Tuning an antibody against a polyhydroxyalkanoic acid system protein

The target was a polyhydroxyalkanoic acid system family protein from Candidatus Accumulibacter, possibly a single domain of it. The binder was an antibody Fv.

Target sequence: MSEIIIRRRHDKSLAEARTAAEHMAGELQEEFGLDYAWDGNRMRFKRPGVTGELTLDEKEVSLSIRLGLLLFAVKPAIERAAHRYFDENFPV

Starting antibody: VH: QVQLVQSGAEVKKPGSSVKVSCKASGGHSSLYIDSWVRQAPGQGLEWMGGILRKYQITNYAQKFQGRVTITADESTSTAYMELSSLRSEDTAVYYCARDLLYGFLGPGEDDDIEQIWGQGTTVTVSS VL: QSALTQPASVSASPGQSITISCTGTSSDDDISDDVSWYQQHPGKAPKLLIFDDDYRSSGVSHRFSGSKSGNTASLTISGLQAEDEADYYCASGSDDRPKVFGTGTKVTVL

This is the structural model for those sequences.
């Protein structure tokens, strides 16, 4: 199973980080159809062939995306987009 | 209703090359991946490689690395698989398949994955 | 390189259930967490039945179900019908082995 993991430190308050995460999730939803739902301090994504989780705490944001066999070729595209969305929403 | 129609059967000599086409008919705007699978007479399925045309990503099975080239022409909705340095053991039916990735790159589609197959192209390699 | 191991054949009478196993075969082979299953009638292209271990492809009968436990994946066909007589293949893969098909199982309906 192919997996994409991105971790970034952030200097936002937890509330601000949550807002940035929701904006990033909206971009993922629009481009890749990844609907999300909050489960506490975690955001979960699911669609046929893709599952994922975004975790927030006061210092770090973490995104994990798992791709099924049919989607292995899409991995580089999702990974590039995810890094771009991180740079936009959680700049260093 | 996307359909894949492949080019006709071919008879080839050892050492030559074959290029099989796979044309999609029926409109769709979904992201898709085209794959090539072959099946020798009386044998199982063997994955050869695939292409995600939108991002120009290709992958090849290690066995065929260096002999197979998979390309696509978006303007004609046609994918191609070319296999070079043919041997008798390359005699097989060659299939194209398309994974339609609904919900990618477009609002208003339900998320789903649909897979469709071409009818197969028989390639016979004989002296 | 190595194919995933399946039984060569399975047979049963109409109305019965069968299970086809799919297992990794070498120290470098394990079933990934993602297995798909294909049906192929003679002279026809394969058809995807199941992907993501247990997710039924659109339009596939609920008589087909997939499962995975440890290094073995299983396809179950319940309520066996004459039209289920076909060859069945599992497939799995990873980033460095994008797709490997199993050895295939011929299902005969008695």
């Amino acid at each position: 199973m192919s997996e994409i993991i991105i971790r970034r430190r952030h200097d936002k308050s937890l509330a601000e980080a949550r807002t940035a995460a929701e904006h990033m999730a909206g971009e993922l939803q629009e481009e890749f159809g990844l609907d999300y739902a909050w489960d506490g301090n975690r955001m979960r994504f699911k669609r046929p062939g893709v599952t994922g989780e975004l975790t927030l705490d006061e210092k770090e944001v973490s995104l994990s995306i798992r791709l099924g066999l049919l989607l292995f070729a899409v991995k580089p595209a999702i990974e590039r987009a995810a890094h771009r969305y991180f740079d936009e929403n959680f700049p260093v | 209703q996307v359909q894949l129609v492949q080019s006709g059967a071919e008879v080839k000599k050892p050492g030559s090359s074959v290029k099989v086409s796979c044309k999609a008919s029926g409109g769709h705007s979904s992201l898709y991946i085209d794959s090539w699978v072959r099946q020798a007479p009386g044998q199982g399925l063997e994955w050869m490689g695939g292409i995600l045309r939108k991002y120009q990503i290709t992958n090849y099975a290690q066995k065929f690395q260096g002999r197979v080239t998979i390309t696509a022409d978006e303007s004609t909705s046609t994918a191609y698989m070319e296999l070079s340095s043919l041997r008798s053991e390359d005699t097989a039916v060659y299939y194209c398949a398309r994974d339609l990735l609904y919900g990618f790159l477009g609002p208003g589609e339900d998320d789903d994955i649909e897979q469709i197959w071409g009818q197969g192209t028989t390639v016979t390699v004989s002296s | 390189q190595s194919a995933l191991t399946q039984p060569a054949s399975v047979s049963a009478s109409p109305g019965q259930s069968i299970t086809i196993s799919c297992t990794g075969t070498s120290s470098d082979d394990d079933i990934s967490d993602d297995v798909s299953w294909y049906q192929q009638h003679p002279g026809k292209a394969p058809k995807l039945l199941i992907f993501d271990d247990d997710y039924r492809s659109s339009g596939v009968s609920h008589r087909f179900s997939g499962s995975k436990s440890g290094n073995t994946a299983s396809l179950t066909i319940s309520g066996l019908q004459a039209e289920d007589e076909a060859d069945y293949y599992c497939a799995s893969g990873s980033d460095d082995r994008p797709k490997v098909f199993g050895t295939g199982t011929k299902v005969t309906v008695l």

The site included a hydrophobic stretch from Leu69 to Ala77, a loop from Arg47 to Gly49, the helical residues Glu31 and Phe32, and the N-terminus. Antibody residues are marked HC (heavy chain) or LC (light chain), unmarked residues belong to the target, and numbering is sequential along each chain. All structures and outcomes were computed, not measured in a laboratory.

Each candidate was compared with its parent, the best design so far, and its substitutions were kept only if it became the new parent.

Candidate 1 combined HC L52I, LC D52S and LC D95N. HC Leu52 had touched Ala73 and Val74, LC Asp52 had hydrogen-bonded to the Gly49 backbone, and LC Asp95 had bonded to Ser2 and paired with Lys75. The complex was predicted to be far less stable. No reliable pose emerged, so the loss of polar bonds was only a possible cause.

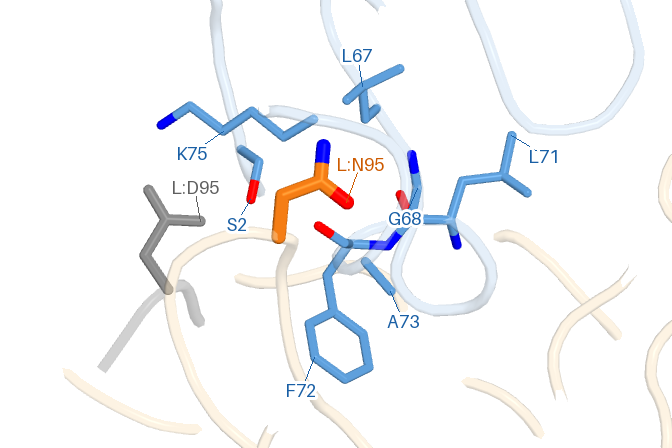
LC D95N is shown near Ser2 and Lys75, with the old side chain gray, the new one orange and target residues blue. Here and below, any dashes link polar atoms that lie close in one sampled model; some don't hold up in repeat predictions, and the text doesn't count them.

Candidate 2 carried HC D99T and HC I113L in CDR-H3. HC Asp99 had grazed Leu70, while HC Ile113 had rested against Pro48, Leu70 and Leu71. This form was predicted to grip more tightly and became the parent. HC Leu113 kept those partners, and HC Thr99 brushed Leu70 and Leu71. Elsewhere, HC Leu31 replaced HC Phe104 against Phe32, and HC Tyr55 bonded to Glu31. Removing a charge beside hydrophobic residues may have helped.

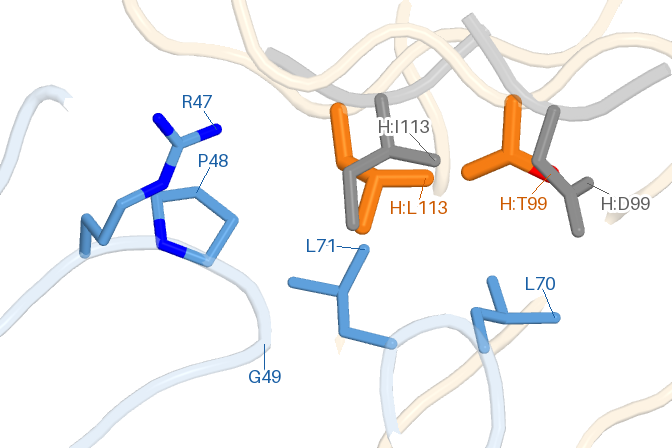
HC I113L and HC D99T are shown near Pro48, Leu70 and Leu71.

Candidate 3 paired HC D111E with LC D52H. HC Asp111 had made a backbone hydrogen bond to Arg47 and lain near the like-charged Asp35, while LC Asp52 had bonded to Gly49. Predicted binding was far weaker than the parent's. Without a dependable pose, the cause stayed unclear.

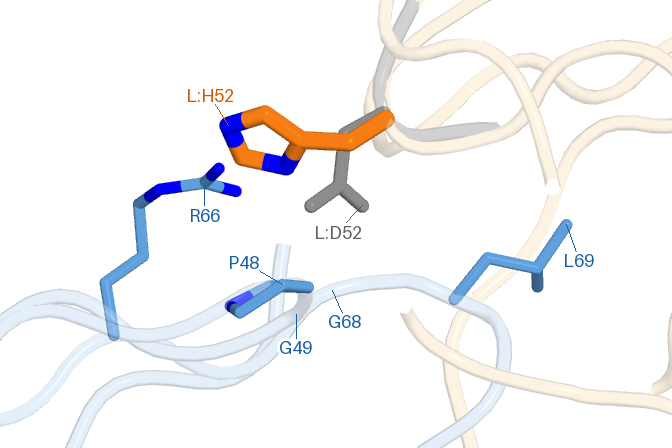
LC D52H is shown near Pro48, Gly49 and Arg66.

Candidate 4 introduced HC K54Y and LC S94M. HC Lys54 had skimmed Glu31, and LC Ser94 had touched Met1 and hydrogen-bonded to its backbone. The modelled complex was less stable. HC Tyr54 found no lasting partner, LC Met94 only grazed Met1, and HC Tyr55 lost its bond to Glu31. The missing hydrogen bonds probably contributed.

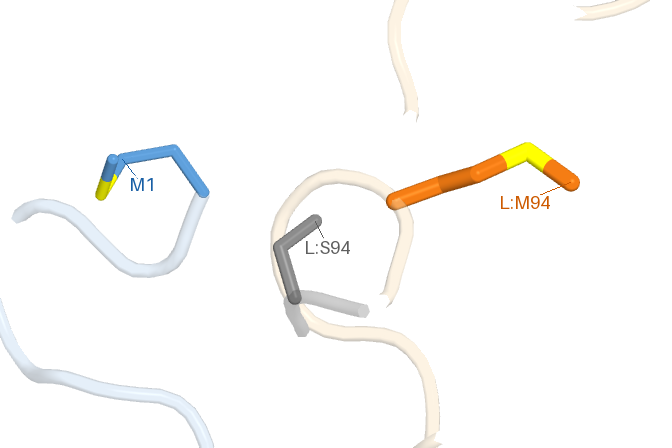
LC S94M is shown beside Met1.

Candidate 5 combined HC S30I, HC D112T and LC G93L. HC Ser30 had lacked a steady partner, HC Asp112 had brushed Pro48, and LC Gly93 had brushed Leu69. This form was expected to grip far less tightly. LC Leu93 settled against Leu69 and Phe72 while the other two positions gained nothing, so the contacts did not explain the drop.

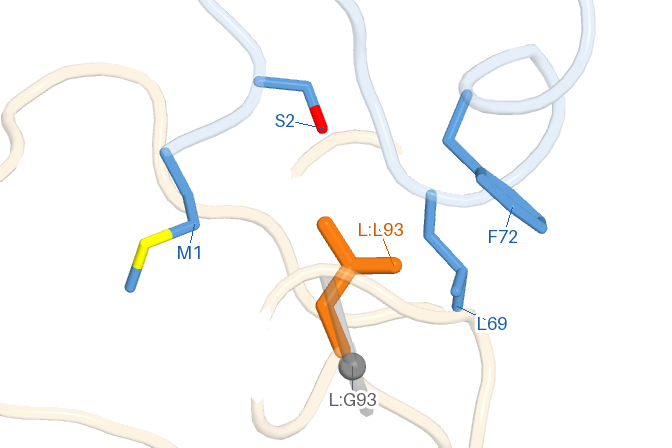
LC G93L is shown near Leu69 and Phe72.

Candidate 6 brought HC G103R, LC D95S and LC K99I. HC Gly103 had made no lasting contact. In CDR-L3, LC Asp95 had engaged Ser2 and Lys75, and LC Lys99 had lain against Leu69 and Phe72. The variant was predicted to bind more strongly and became the parent. Neither HC Arg103 nor LC Ser95 held the target, while LC Ile99 kept both partners. An uncharged side chain plausibly suited that nonpolar patch, and the Lys75 salt bridge appeared dispensable.

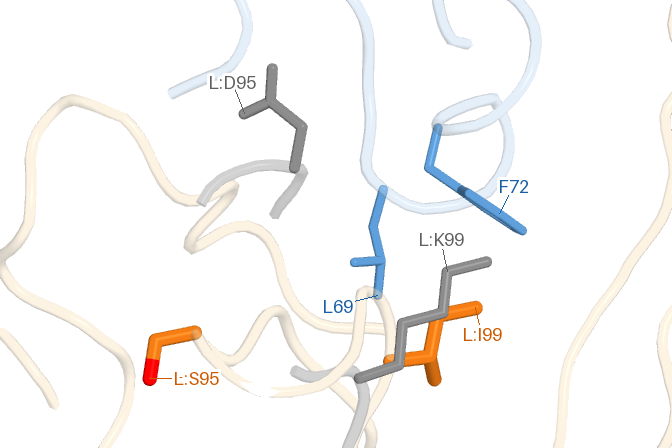
LC D95S and LC K99I are shown with Leu69 and Phe72.

Candidate 7 joined the reversion HC L113I to LC D29V and LC Y55E. HC Leu113 had touched Pro48 and Leu71, LC Asp29 had grazed Met1, and LC Tyr55 had leaned on Pro48. The complex was computed to be less stable. HC Ile113 traded Leu71 for Leu70, and both LC positions lost contact. Removing the aromatic ring from Pro48 may have been part of the cost.

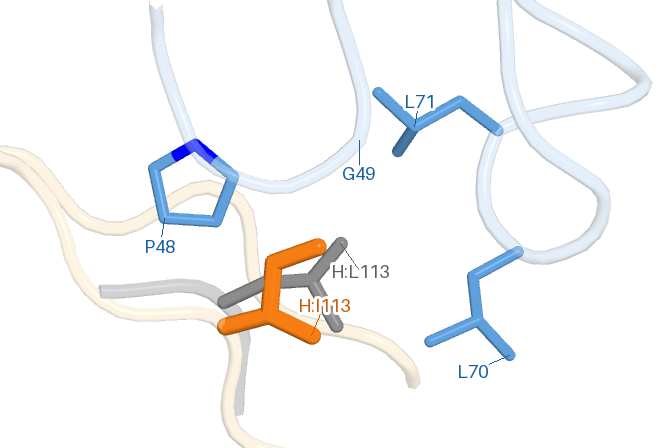
HC L113I is shown near Pro48, Leu70 and Leu71.

Candidate 8 carried HC L113H and LC G93D, at positions that had respectively met Pro48 and Leu71 and skimmed Leu69. Its predicted grip was far looser. No trustworthy pose resulted, though polar groups would probably fit poorly among these leucines.

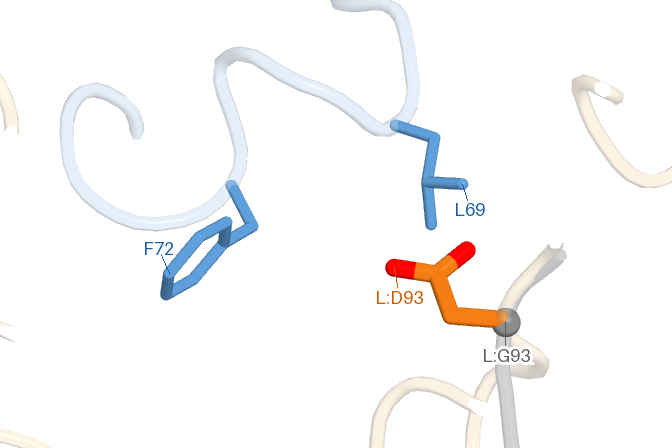
LC G93D is shown near Leu69 and Phe72.

Candidate 9 paired HC I57T with LC A91G. HC Ile57, in CDR-H2, had covered Pro76 and Ala77, and LC Ala91 had brushed Leu69. The variant was predicted to bind far less strongly. LC Gly91 still brushed Leu69, but HC Thr57 lost the helix, and HC Ile33 and HC Leu52 released Ala73. Threonine was perhaps too small and polar for this surface.

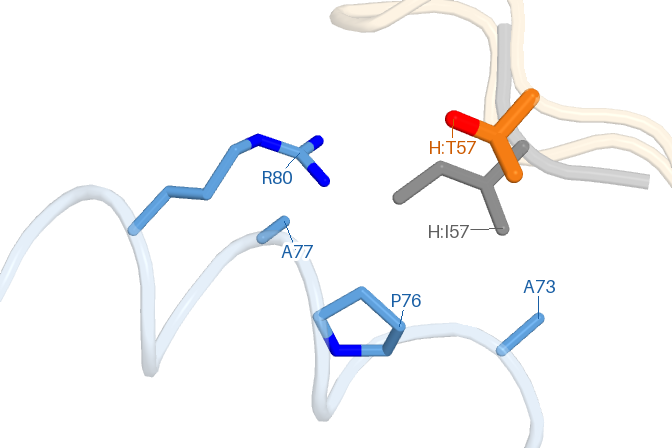
HC I57T is shown near Ala73, Pro76 and Ala77.

Candidate 10 introduced HC I57L, at that same helix contact, and HC D112E, where the aspartate had lightly touched Arg47 and Pro48. The complex was expected to be less stable. Both new residues kept the old partners, leaving the decline unexplained.

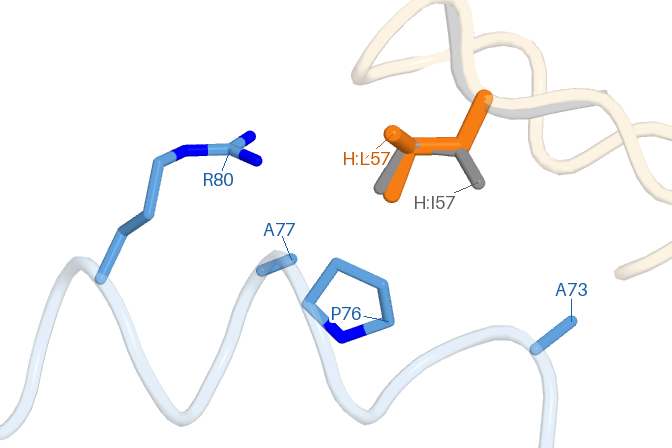
HC I57L is shown near Pro76, Ala77 and Arg80.

Candidate 11 combined HC Y55T and HC L101V. HC Tyr55 had bonded to Glu31 and touched Phe32 and Ala77. HC Leu101 had met Leu71 and Val74, with a backbone hydrogen bond to Arg47. This form's modelled grip was far weaker. Its pose was uncertain, but the shorter side chains may have failed to reach their partners.

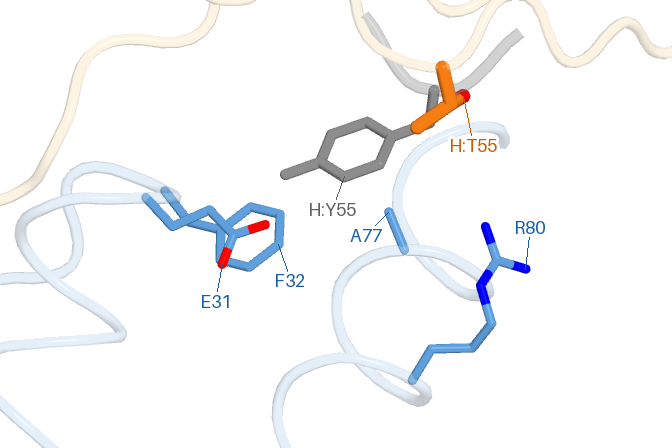
HC Y55T is shown near Glu31, Phe32 and Ala77.

Candidate 12 carried HC S30I and LC I31D, in the first CDR of each chain. HC Ser30 had been unengaged, and LC Ile31 had shared a backbone hydrogen bond with Met1. Predicted binding was stronger, and this became the parent. HC Ile30 now reached Phe32, while LC Asp31 touched Met1 without the bond. Covering Phe32 may have helped, although the same isoleucine had missed it in candidate 5.

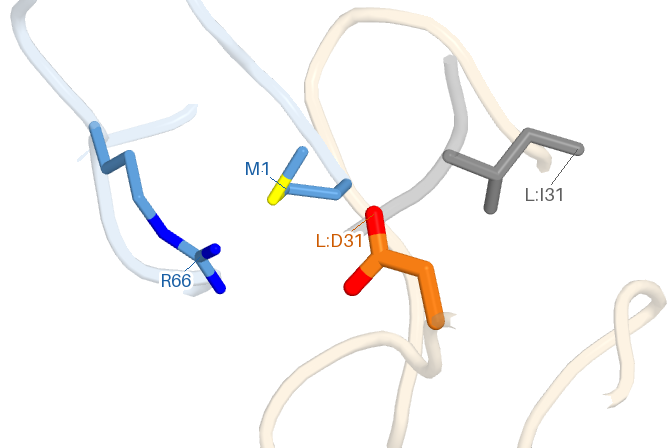
LC I31D is shown near Met1 and Arg66.

Candidate 13 placed HC L101P and HC D111P in CDR-H3. HC Leu101 had rested on Arg47 and Leu71, and HC Asp111 had grazed Arg47. The complex was predicted to be far less stable. No convincing pose was found. Proline restricts the backbone and may have distorted the loop.

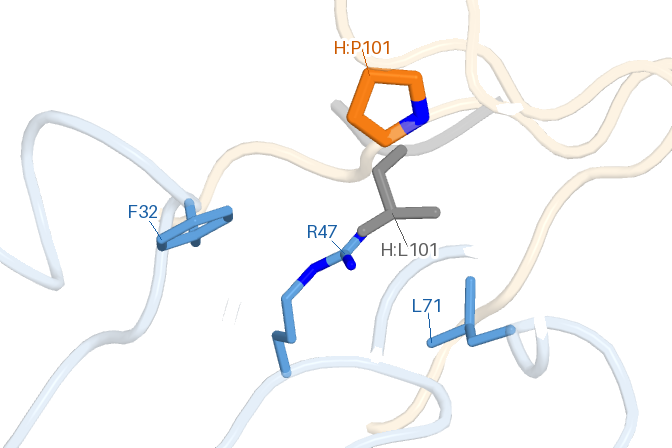
HC L101P is shown near Phe32, Arg47 and Leu71.

Candidate 14 introduced HC I30K and HC L101K. HC Ile30 had touched Phe32, and HC Leu101 had touched Arg47 and Leu71. This form was expected to hold far less tightly. HC Lys30 lost contact, and HC Lys101 bonded to the Phe32 backbone but sat close to Arg47. Charge repulsion and lost hydrophobic packing were likely contributors.

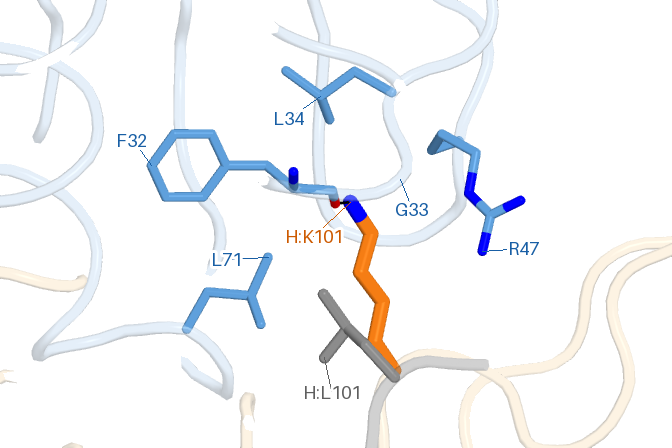
HC L101K is shown near Phe32, Arg47 and Leu71.

Candidate 15 paired HC I57F with LC I99N. HC Ile57 had covered Pro76 and Ala77, and LC Ile99 had covered Leu69 and Phe72. Computed binding was far weaker. The pose was unresolved, but a bulky ring against the helix or an amide on the nonpolar patch could have been responsible.

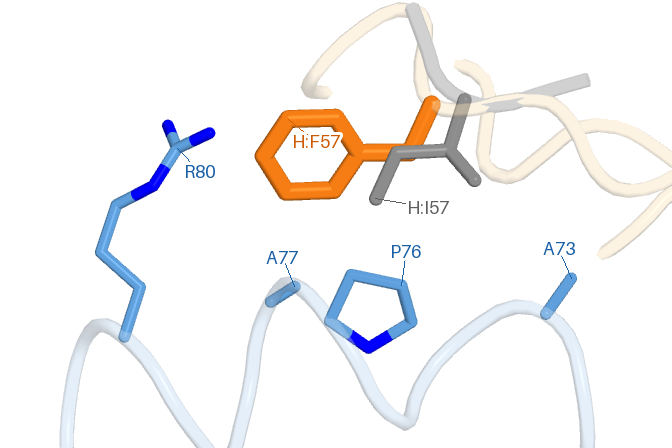
HC I57F is shown near Ala73, Pro76 and Ala77.

Candidate 16 combined HC L52V and LC G93L. HC Leu52 had touched Ala73 and Val74, and LC Gly93 had skimmed Leu69. The complex was predicted to be more stable, making this the parent. HC Val52 kept only Ala73, while LC Leu93 lay against Leu69 and Phe72. That packing may have outweighed lost HC contacts with Leu71 and Phe72. Since LC G93L and HC S30I had now each appeared in an improved design, HC D112T became the suspect in candidate 5, although the backgrounds differed.

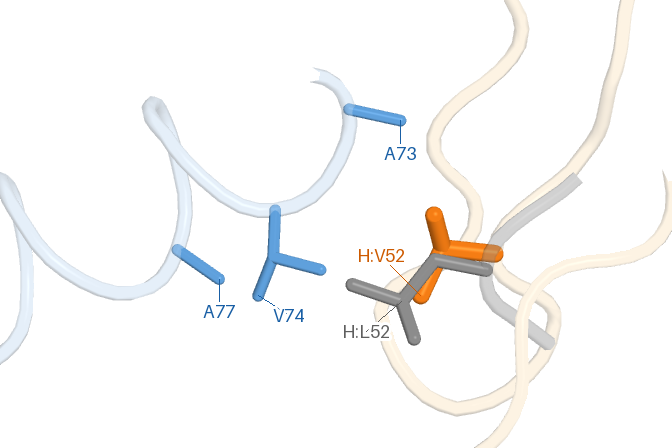
HC L52V is shown near Ala73, Val74 and Ala77.

Candidate 16 was the best design overall, with a confidently modelled interface and far better predicted binding than the start. It carried HC S30I, L52V, D99T, G103R and I113L, together with LC I31D, G93L, D95S and K99I.

Final antibody: VH: QVQLVQSGAEVKKPGSSVKVSCKASGGHSILYIDSWVRQAPGQGLEWMGGIVRKYQITNYAQKFQGRVTITADESTSTAYMELSSLRSEDTAVYYCARTLLYRFLGPGEDDDLEQIWGQGTTVTVSS VL: QSALTQPASVSASPGQSITISCTGTSSDDDDSDDVSWYQQHPGKAPKLLIFDDDYRSSGVSHRFSGSKSGNTASLTISGLQAEDEADYYCASLSSDRPIVFGTGTKVTVL

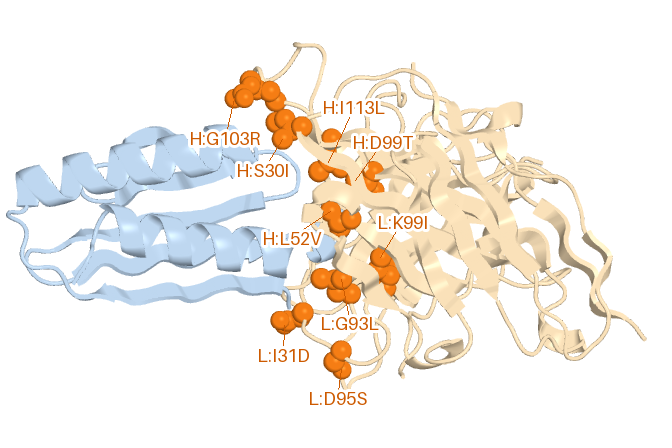
The final complex is shown with the target pale blue, the antibody pale orange and side chains that differ from the start as orange spheres.

Substitutions always came in groups, so the lessons for single positions remained inferences. The predictions favored aliphatic side chains over the target's hydrophobic surface: LC Leu93 and LC Ile99 on Leu69 and Phe72, HC Leu113 on Pro48, Leu70 and Leu71, HC Ile33 and HC Val52 on Ala73, HC Ile57 on Pro76 and Ala77, and HC Ile30 and HC Leu31 on Phe32. Around that core, they favored keeping HC Tyr55 at Glu31, LC Tyr55 on Pro48, HC Leu101 and HC Asp112 beside Arg47, and LC Asp52 bonded to the Gly49 backbone. They disfavored designs that put polar or charged groups on the hydrophobic stretch, positive charge beside Arg47 or new prolines in CDR-H3, as well as every design that replaced HC Ile57.